Side-chain swaps in a minibinder against a RelE/StbE family toxin

The target is a type II toxin-antitoxin system mRNA interferase toxin of the RelE/StbE family, from the Microgenomates group.

Target sequence: MKILGTSPRFPKNFSKLCKIRGKKFQTIIEKKIELMLRNPNHNSLRLHKINAKGEQAWSISVDMKIRILFVYEKDGIVLVDIGTHDEVY

Starting binder sequence: MSEELEKFDPNDPDSKEMLKFIKKQAKKEGKPISALLEDPQKYFNLYIRYSGGKFSLSLIASIYDYFEKAEEKELKEALEKVE

Backbone model:
């Protein structure tokens, strides 16, 4: 599975979170995305479908608070957003 | 060792490779450099597909921030430094 693109919300909010939480958190996000691409059904990801802001998407957990939203397309996924439950759902 | 979210540096080799790709794609479509400012996300997504999943999220975030703030003159100068 591969990343085909992002919405503009993803790089914007990724940058914001990394500035707030620091460099180690950036590495955690990148490792979680790598795990998702290799094995999206890994239990730590807690993959599930959601309806966020009137759009259907899939969600994985980075940690207890932070989620990554994405959608499936023909040959991969598009990263939609990243943030807390309240920020992205 | 953790990676930092770096400011976009158009002289960095990875940044130059991305700019070179974007420049070639716009030229292939017959579009001026100013078209990159109108819809930069289109070109970022084309680069992501081109990279085959071997792209850096920090690079994408830094170039997004750069294009959000850049004026046409700055972008033109940066693109003239790549092939």
């Amino acid at each position: 599975m591969k990343i085909l693109g992002t919405s503009p919300r993803f790089p914007k909010n990724f940058s914001k979170l990394c500035k707030i939480r620091g460099k180690k958190f950036q590495t955690i996000i990148e490792k979680k995305i790598e795990l998702m691409l290799r094995n999206p059904n890994h239990n730590s990801l807690r993959l599930h479908k959601i309806n966020a802001k009137g759009e259907q998407a899939w969600s994985i957990s980075v940690d207890m608070k932070i989620r990554i939203l994405f959608v499936y397309e023909k040959d991969g996924i598009v990263l939609v957003d990243i943030g807390t439950h309240d920020e992205v759902y | 060792m953790s990676e930092e979210l770096e400011k976009f540096d158009p002289n960095d080799p990875d940044s130059k490779e991305m700019l070179k790709f974007i420049k070639k794609q716009a030229k292939k479509e017959g579009k001026p450099i100013s078209a990159l400012l109108e819809d930069p996300q289109k070109y970022f997504n084309l680069y992501i597909r081109y990279s085959g999943g071997k792209f850096s999220l920090s690079l994408i975030a830094s170039i997004y921030d750069y294009f959000e703030k850049a004026e046409e003159k700055e972008l033109k100068e940066a693109l003239e430094k790549v092939e």

All structures here are predicted, and every binding outcome is computed from them rather than measured.

Given Arg49Leu and Leu57Phe, the first variant is expected to bind far more weakly than the template, meaning the best design so far, here the starting one. In the template, binder Arg49 lies against target Leu4 and forms a salt bridge with Glu73, while binder Leu57 meets target Phe14. Leucine cannot keep that charge pair, and phenylalanine may crowd its neighbours. The variant has no reliable predicted placement, however, and either swap could be responsible.

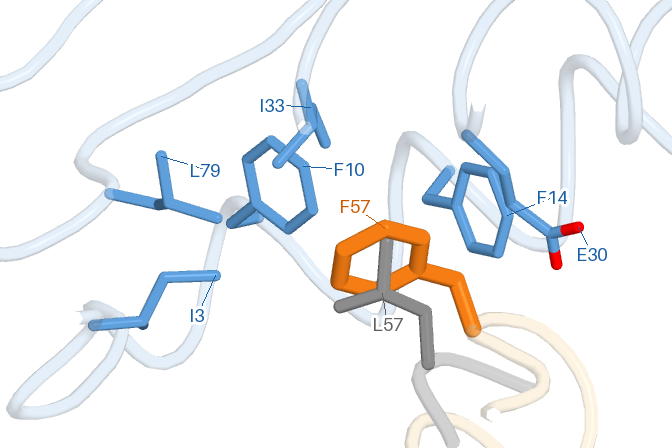
Leu57Phe near target Ile3, Phe10, Phe14 and Leu79, with the old side chain gray, the new one orange and target residues blue. Only one of the repeated predictions is pictured each time, with dashes for its possible hydrogen bonds; the discussion ignores those that don't recur across predictions.

Ile48Leu leaves the design a weaker predicted binder. Ile48, on binder helix 3, rests against target Ile3, Leu4 and Gly5. The variant's position is too uncertain to read new contacts. Since leucine has the same size but branches farther from the backbone, shape probably matters here.

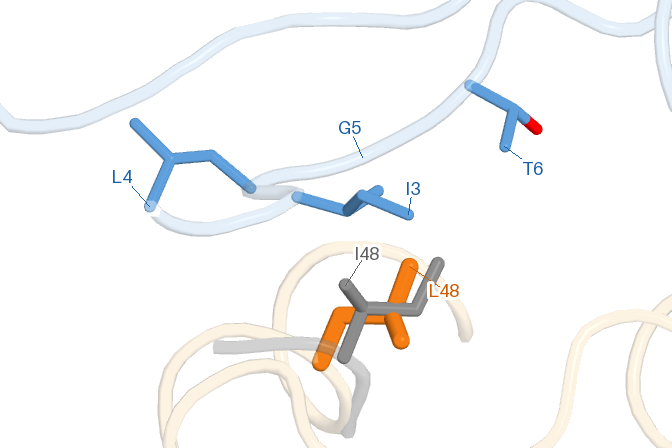
Ile48Leu beside target Ile3, Leu4 and Gly5.

Here Glu3Thr and Leu5Ser keep predicted binding about steady. Both binder loop positions lose backbone hydrogen bonds to target Gln26, and Ser5 only grazes target Lys19, whereas leucine lay against Ser15. Binder Leu57 gains target Phe10. The lost contacts may be worth little, or the gain may offset them. The template stays.

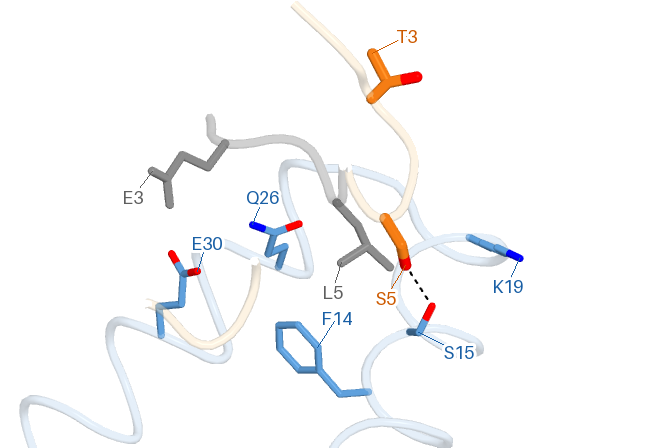
Leu5Ser and Glu3Thr near target Ser15, Lys19 and Gln26.

Engineered into the template, Asn45His greatly loosens predicted binding. Binder Asn45 sits against target Gly5 and hydrogen-bonds to the backbone of Thr6. A histidine ring may be unable to reproduce the small amide's close approach, though there is no trustworthy model of the new contacts.

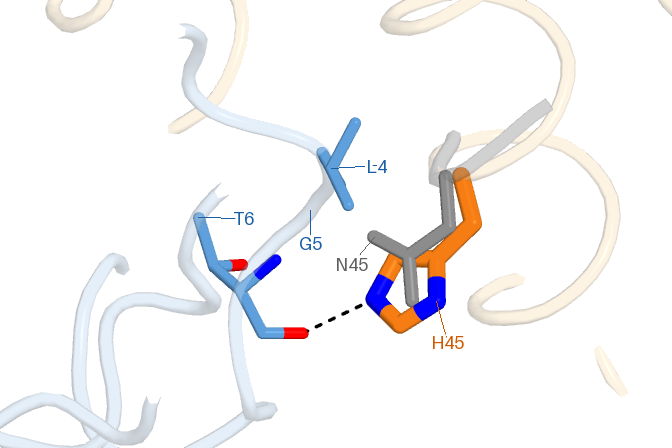
Asn45His beside target Leu4, Gly5 and Thr6.

Given Gly52Asn, the variant is expected to surpass the template in binding, and the swap is carried forward. The binder's loop glycine has no lasting contact, and asparagine merely brushes target Lys2, while binder Leu5 leaves target Ser15. These contacts do not explain the gain.

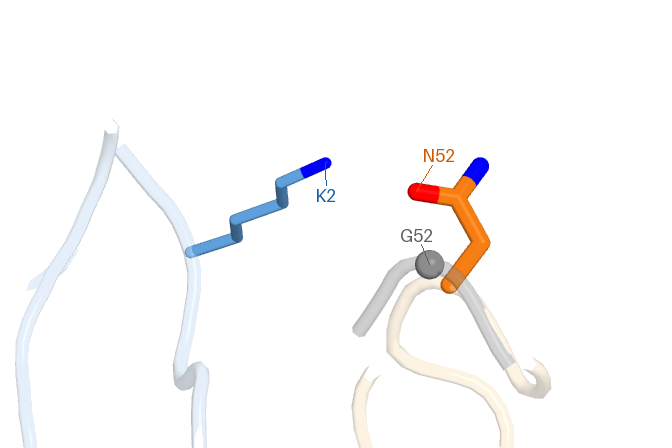
Gly52Asn near target Lys2.

Ala26Leu, Tyr64Gln and Lys73Gly make the design a stronger predicted binder, and all three join the template. Binder positions 26 and 73 make no stable target contact before or after. On helix 4, Tyr64 lies against target Pro8 and Pro11; glutamine keeps Pro11 and hydrogen-bonds to the backbone of Pro8. Binder Ile60 also reaches target Pro11. The new hydrogen bond is a plausible contributor, but the swaps cannot be credited separately.

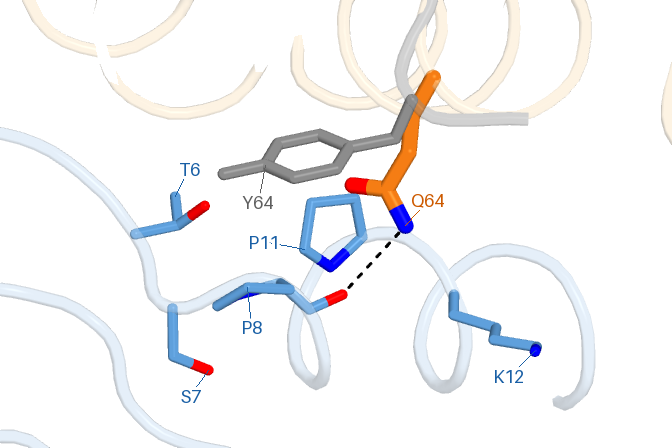
Tyr64Gln beside target Pro8, Pro11 and Lys12.

Here Ser58Tyr lowers predicted binding. Binder Ser58 only skims target Phe14 and Gln26, whereas tyrosine settles against Gln26. More contact need not help: the large ring may be hard to accommodate where serine fits easily.

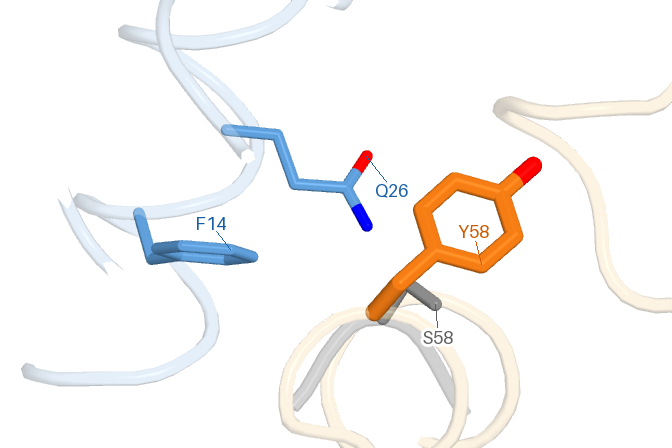
Ser58Tyr beside target Phe14 and Gln26.

Built into the template, Glu6Leu and Glu68Ser tighten predicted binding, and both are kept. Binder position 6 trades a salt bridge with target Lys23 for packing against Phe14, Ser15 and Cys18, while binder position 68 gives up a faint contact with target Lys12. Binder Leu5 now meets target Gly22 and Lys23, and binder Leu57 reaches target Leu79. Burying nonpolar surface often repays more than an exposed charge pair, which may explain the result, although Glu68Ser could contribute.

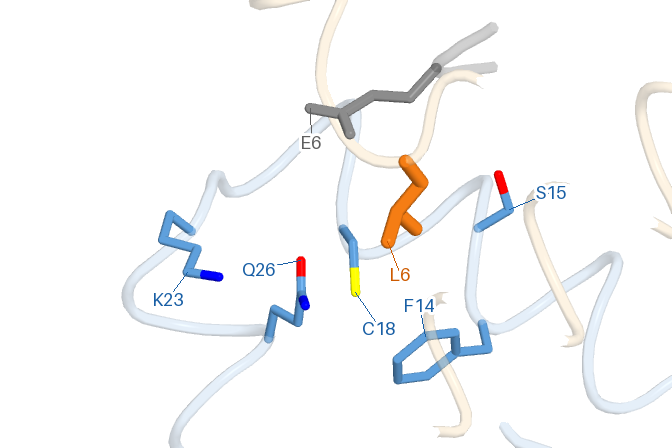
Glu6Leu among target Phe14, Ser15, Cys18 and Lys23.

Given Ser58Tyr on this newer template, the variant is expected to fall far short in binding. Serine lightly touches target Phe14, Gln26 and Glu30, and tyrosine again leans on Gln26. This time binder Leu6 loses target Phe14 and binder Leu57 loses target Leu79, suggesting that the ring disturbs the recently gained packing.

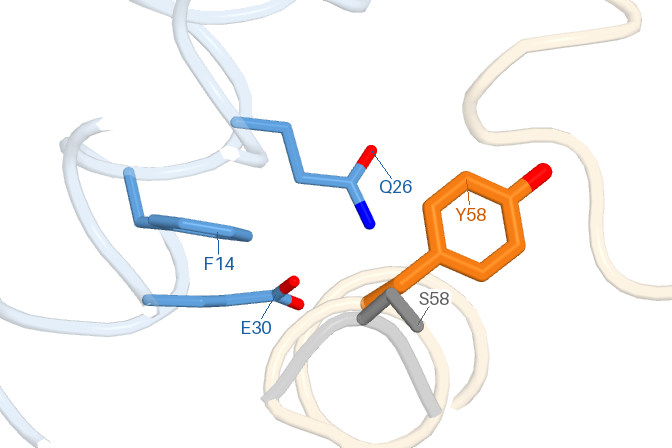
Ser58Tyr near target Phe14, Gln26 and Glu30.

Arg49Lys and Gln64Met leave the binder weaker in the prediction. Lysine retains target Leu4 but, despite its positive charge, misses the salt bridge to Glu73. Methionine lies against target Pro11 and Lys12 without the hydrogen bonds that glutamine now makes to the backbones of Pro8 and Lys12. Binder Ile60 also loses target Pro11. Both swaps remove polar interactions, so either may be costly.

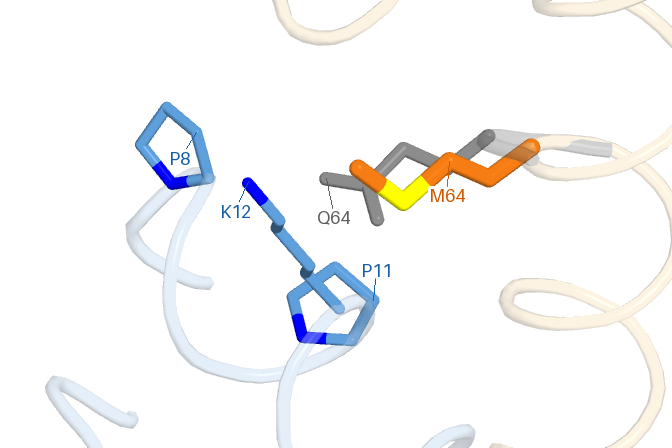
Gln64Met beside target Pro8, Pro11 and Lys12.

Here Leu5Met holds computed binding roughly level and is not adopted. Methionine covers target Cys18, Gly22 and Lys23 just as leucine does, as suits a similar nonpolar side chain. Binder Arg49 loses its salt bridge to target Glu73, hinting that this bridge alone is not decisive.

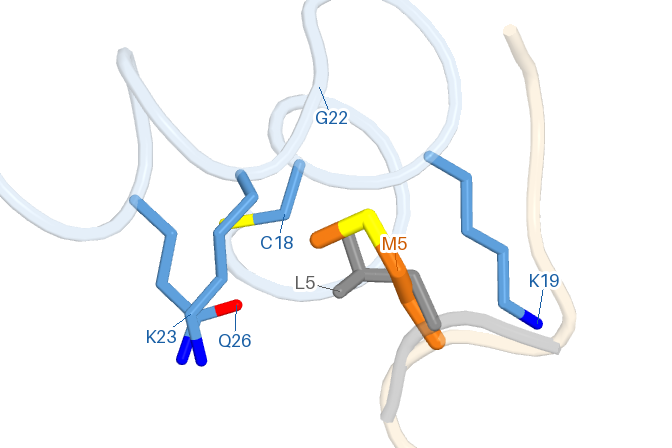
Leu5Met beside target Cys18, Gly22 and Lys23.

Introduced together, Gln41Met, Leu57Tyr and Ile60Thr sharply loosen modelled binding. Binder Gln41 hydrogen-bonds to the backbone and side chain of target Thr6 and touches Ser7 and Pro8; methionine keeps only Pro8. Binder position 57 leaves target Phe10, Phe14 and Leu79, its backbone bonding to Gln26 instead. Binder Thr60 keeps target Pro11 and adds Phe14, but binder Leu5 and Leu6 both shed contacts. Such scattered changes suggest that the whole binder shifts.

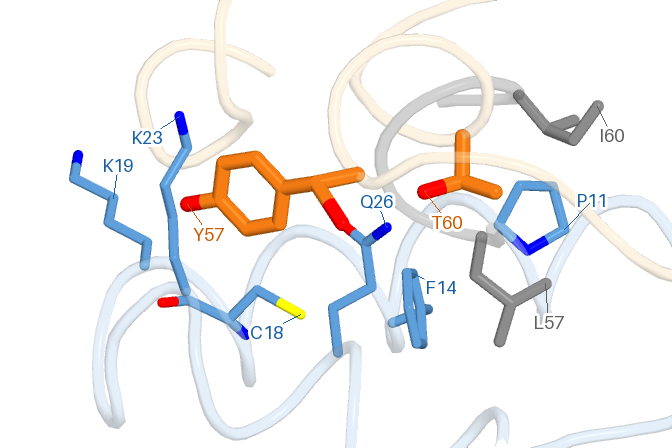
Leu57Tyr and Ile60Thr near target Pro11, Phe14 and Gln26, with the old binder laid onto the new pose.

Given Leu6Phe, Gln41Leu and Phe55Leu, the variant is expected to bind much less well than the template. Binder Phe6 keeps leucine's partners and adds target Lys19 and Gln26. Binder Leu41, however, retains target Ser7 and Pro8 without bonding to Thr6. Binder position 55 lets go of target Ile3, as does binder Leu57 of target Leu79. The wider contact at position 6 apparently cannot make up for these losses.

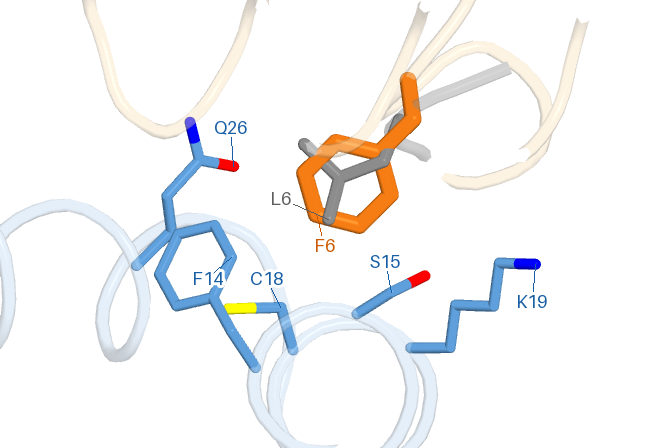
Leu6Phe among target Phe14, Ser15, Cys18, Lys19 and Gln26.

Leu6Glu and Gln64Tyr, both returns to starting residues, leave a far weaker predicted binder. Glutamate regains target Lys23 at the expense of the Phe14 patch, and tyrosine touches target Pro11 and Lys12 without glutamine's hydrogen bonds. Other contacts come and go, including a new salt bridge from binder Asp65 to target Lys19. Because the other adopted swaps remain, this supports the value of binder Leu6 and Gln64 as a pair, without separating them.

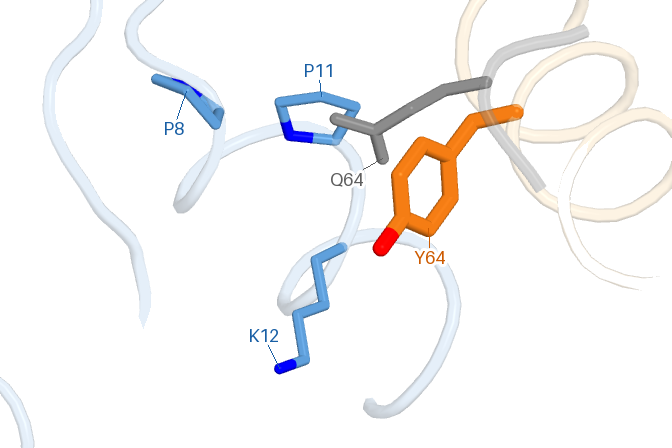
Gln64Tyr beside target Pro8, Pro11 and Lys12.

Here Gln41Tyr, Asn45His and Phe55Trp lower predicted binding steeply. Rings replace both binder amides that bond to target Thr6, and a larger ring replaces the one on target Ile3. No dependable complex emerges to show new contacts. Asn45His is very damaging alone, so little can be concluded about its companions.

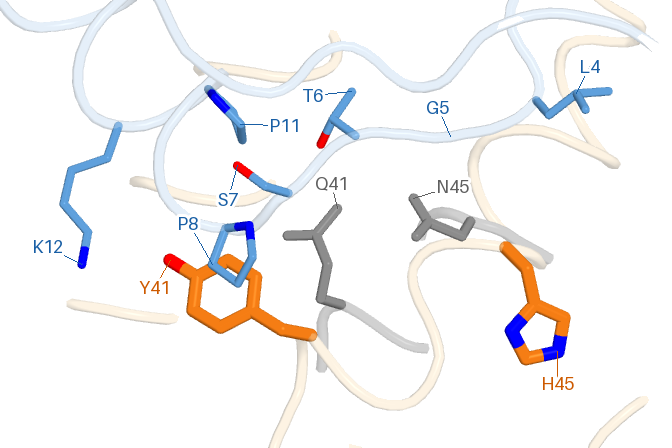
Gln41Tyr and Asn45His near target Gly5, Thr6, Ser7 and Pro8, with the variant laid onto the earlier design's pose.

Placed in the template, Glu3Lys and Ile48Leu greatly weaken computed binding. Binder position 3 loses only a glancing contact with target Lys19. Binder Leu48 keeps target Gly5 but loses Ile3 and Leu4, consistent with the earlier inference about isoleucine's shape. The links from binder Arg49 to target Glu73 and from binder Gln64 to target Lys12 also disappear. The charge reversal may add to the cost.

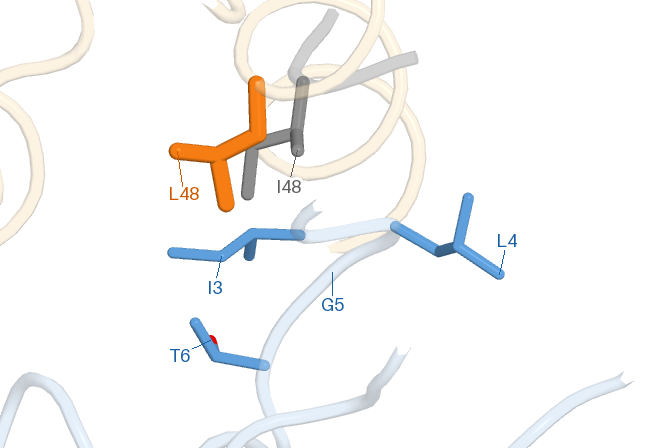
Ile48Leu near target Ile3, Leu4, Gly5 and Thr6.

Given Phe55Tyr and Leu57Tyr, the variant is expected to fall far below the template in binding. Binder Tyr55 still meets target Ile3, and binder Tyr57 adds target Ile3 and Ile33 to leucine's partners. Binder Ser58 and Ala61 gain contacts, while binder Ile48, Arg49 and Gln64 each lose some. A bulky ring and polar hydroxyl in this nonpolar patch may unsettle the wider interface, though neither swap is tested alone.

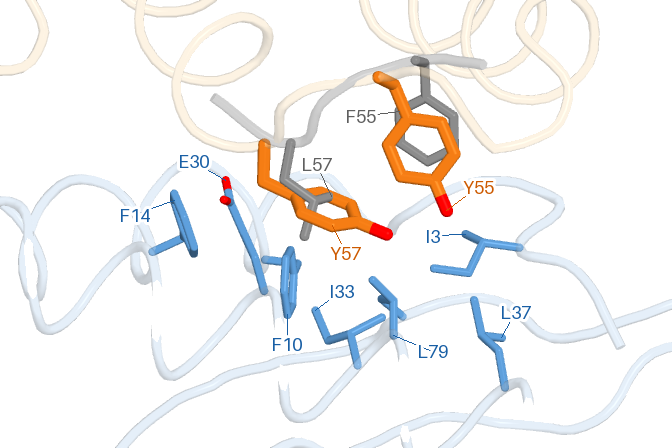
Leu57Tyr and Phe55Tyr among target Ile3, Phe10, Phe14, Ile33 and Leu79.

The best design overall carries Glu6Leu, Ala26Leu, Gly52Asn, Tyr64Gln, Glu68Ser and Lys73Gly. It is predicted to bind far better than the starting design, with a confidently modelled interface.

Final binder sequence: MSEELLKFDPNDPDSKEMLKFIKKQLKKEGKPISALLEDPQKYFNLYIRYSNGKFSLSLIASIQDYFSKAEEGELKEALEKVE

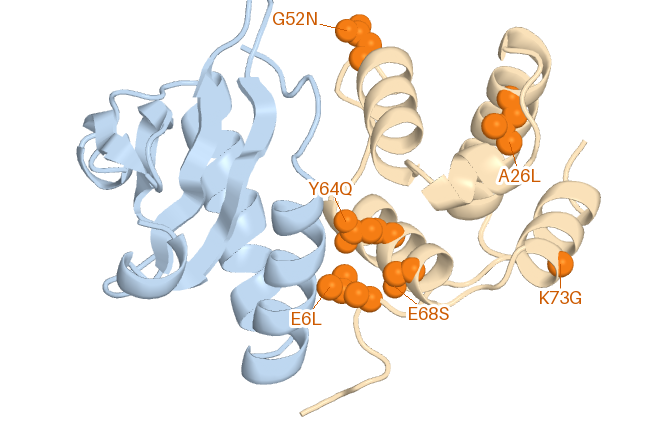
The final complex, with the target pale blue, the binder pale orange and side chains that differ from the start as orange spheres.

Along target Ile3 to Pro8, the predictions favor a close fit from binder helix 3: amides at Gln41 and Asn45 to bond with target Thr6, isoleucine at 48, and arginine at 49 near target Leu4 and Glu73. Binder Phe55 covers target Ile3 from the adjoining loop. Around target Phe14, they favor moderately sized nonpolar side chains, namely binder Leu6 and Leu57, with leucine or methionine nearby at 5. Binder Ile60 and Ala61 cover target Pro11, and glutamine at 64 bonds to the neighbouring target backbone.

The predictions argue most directly against histidine at binder position 45, leucine at 48 and tyrosine in place of the small Ser58, each tested alone. Aromatic rings at 57 and replacements for Gln41, Arg49, Phe55 or Gln64 also look best avoided, although that evidence comes only from combined swaps.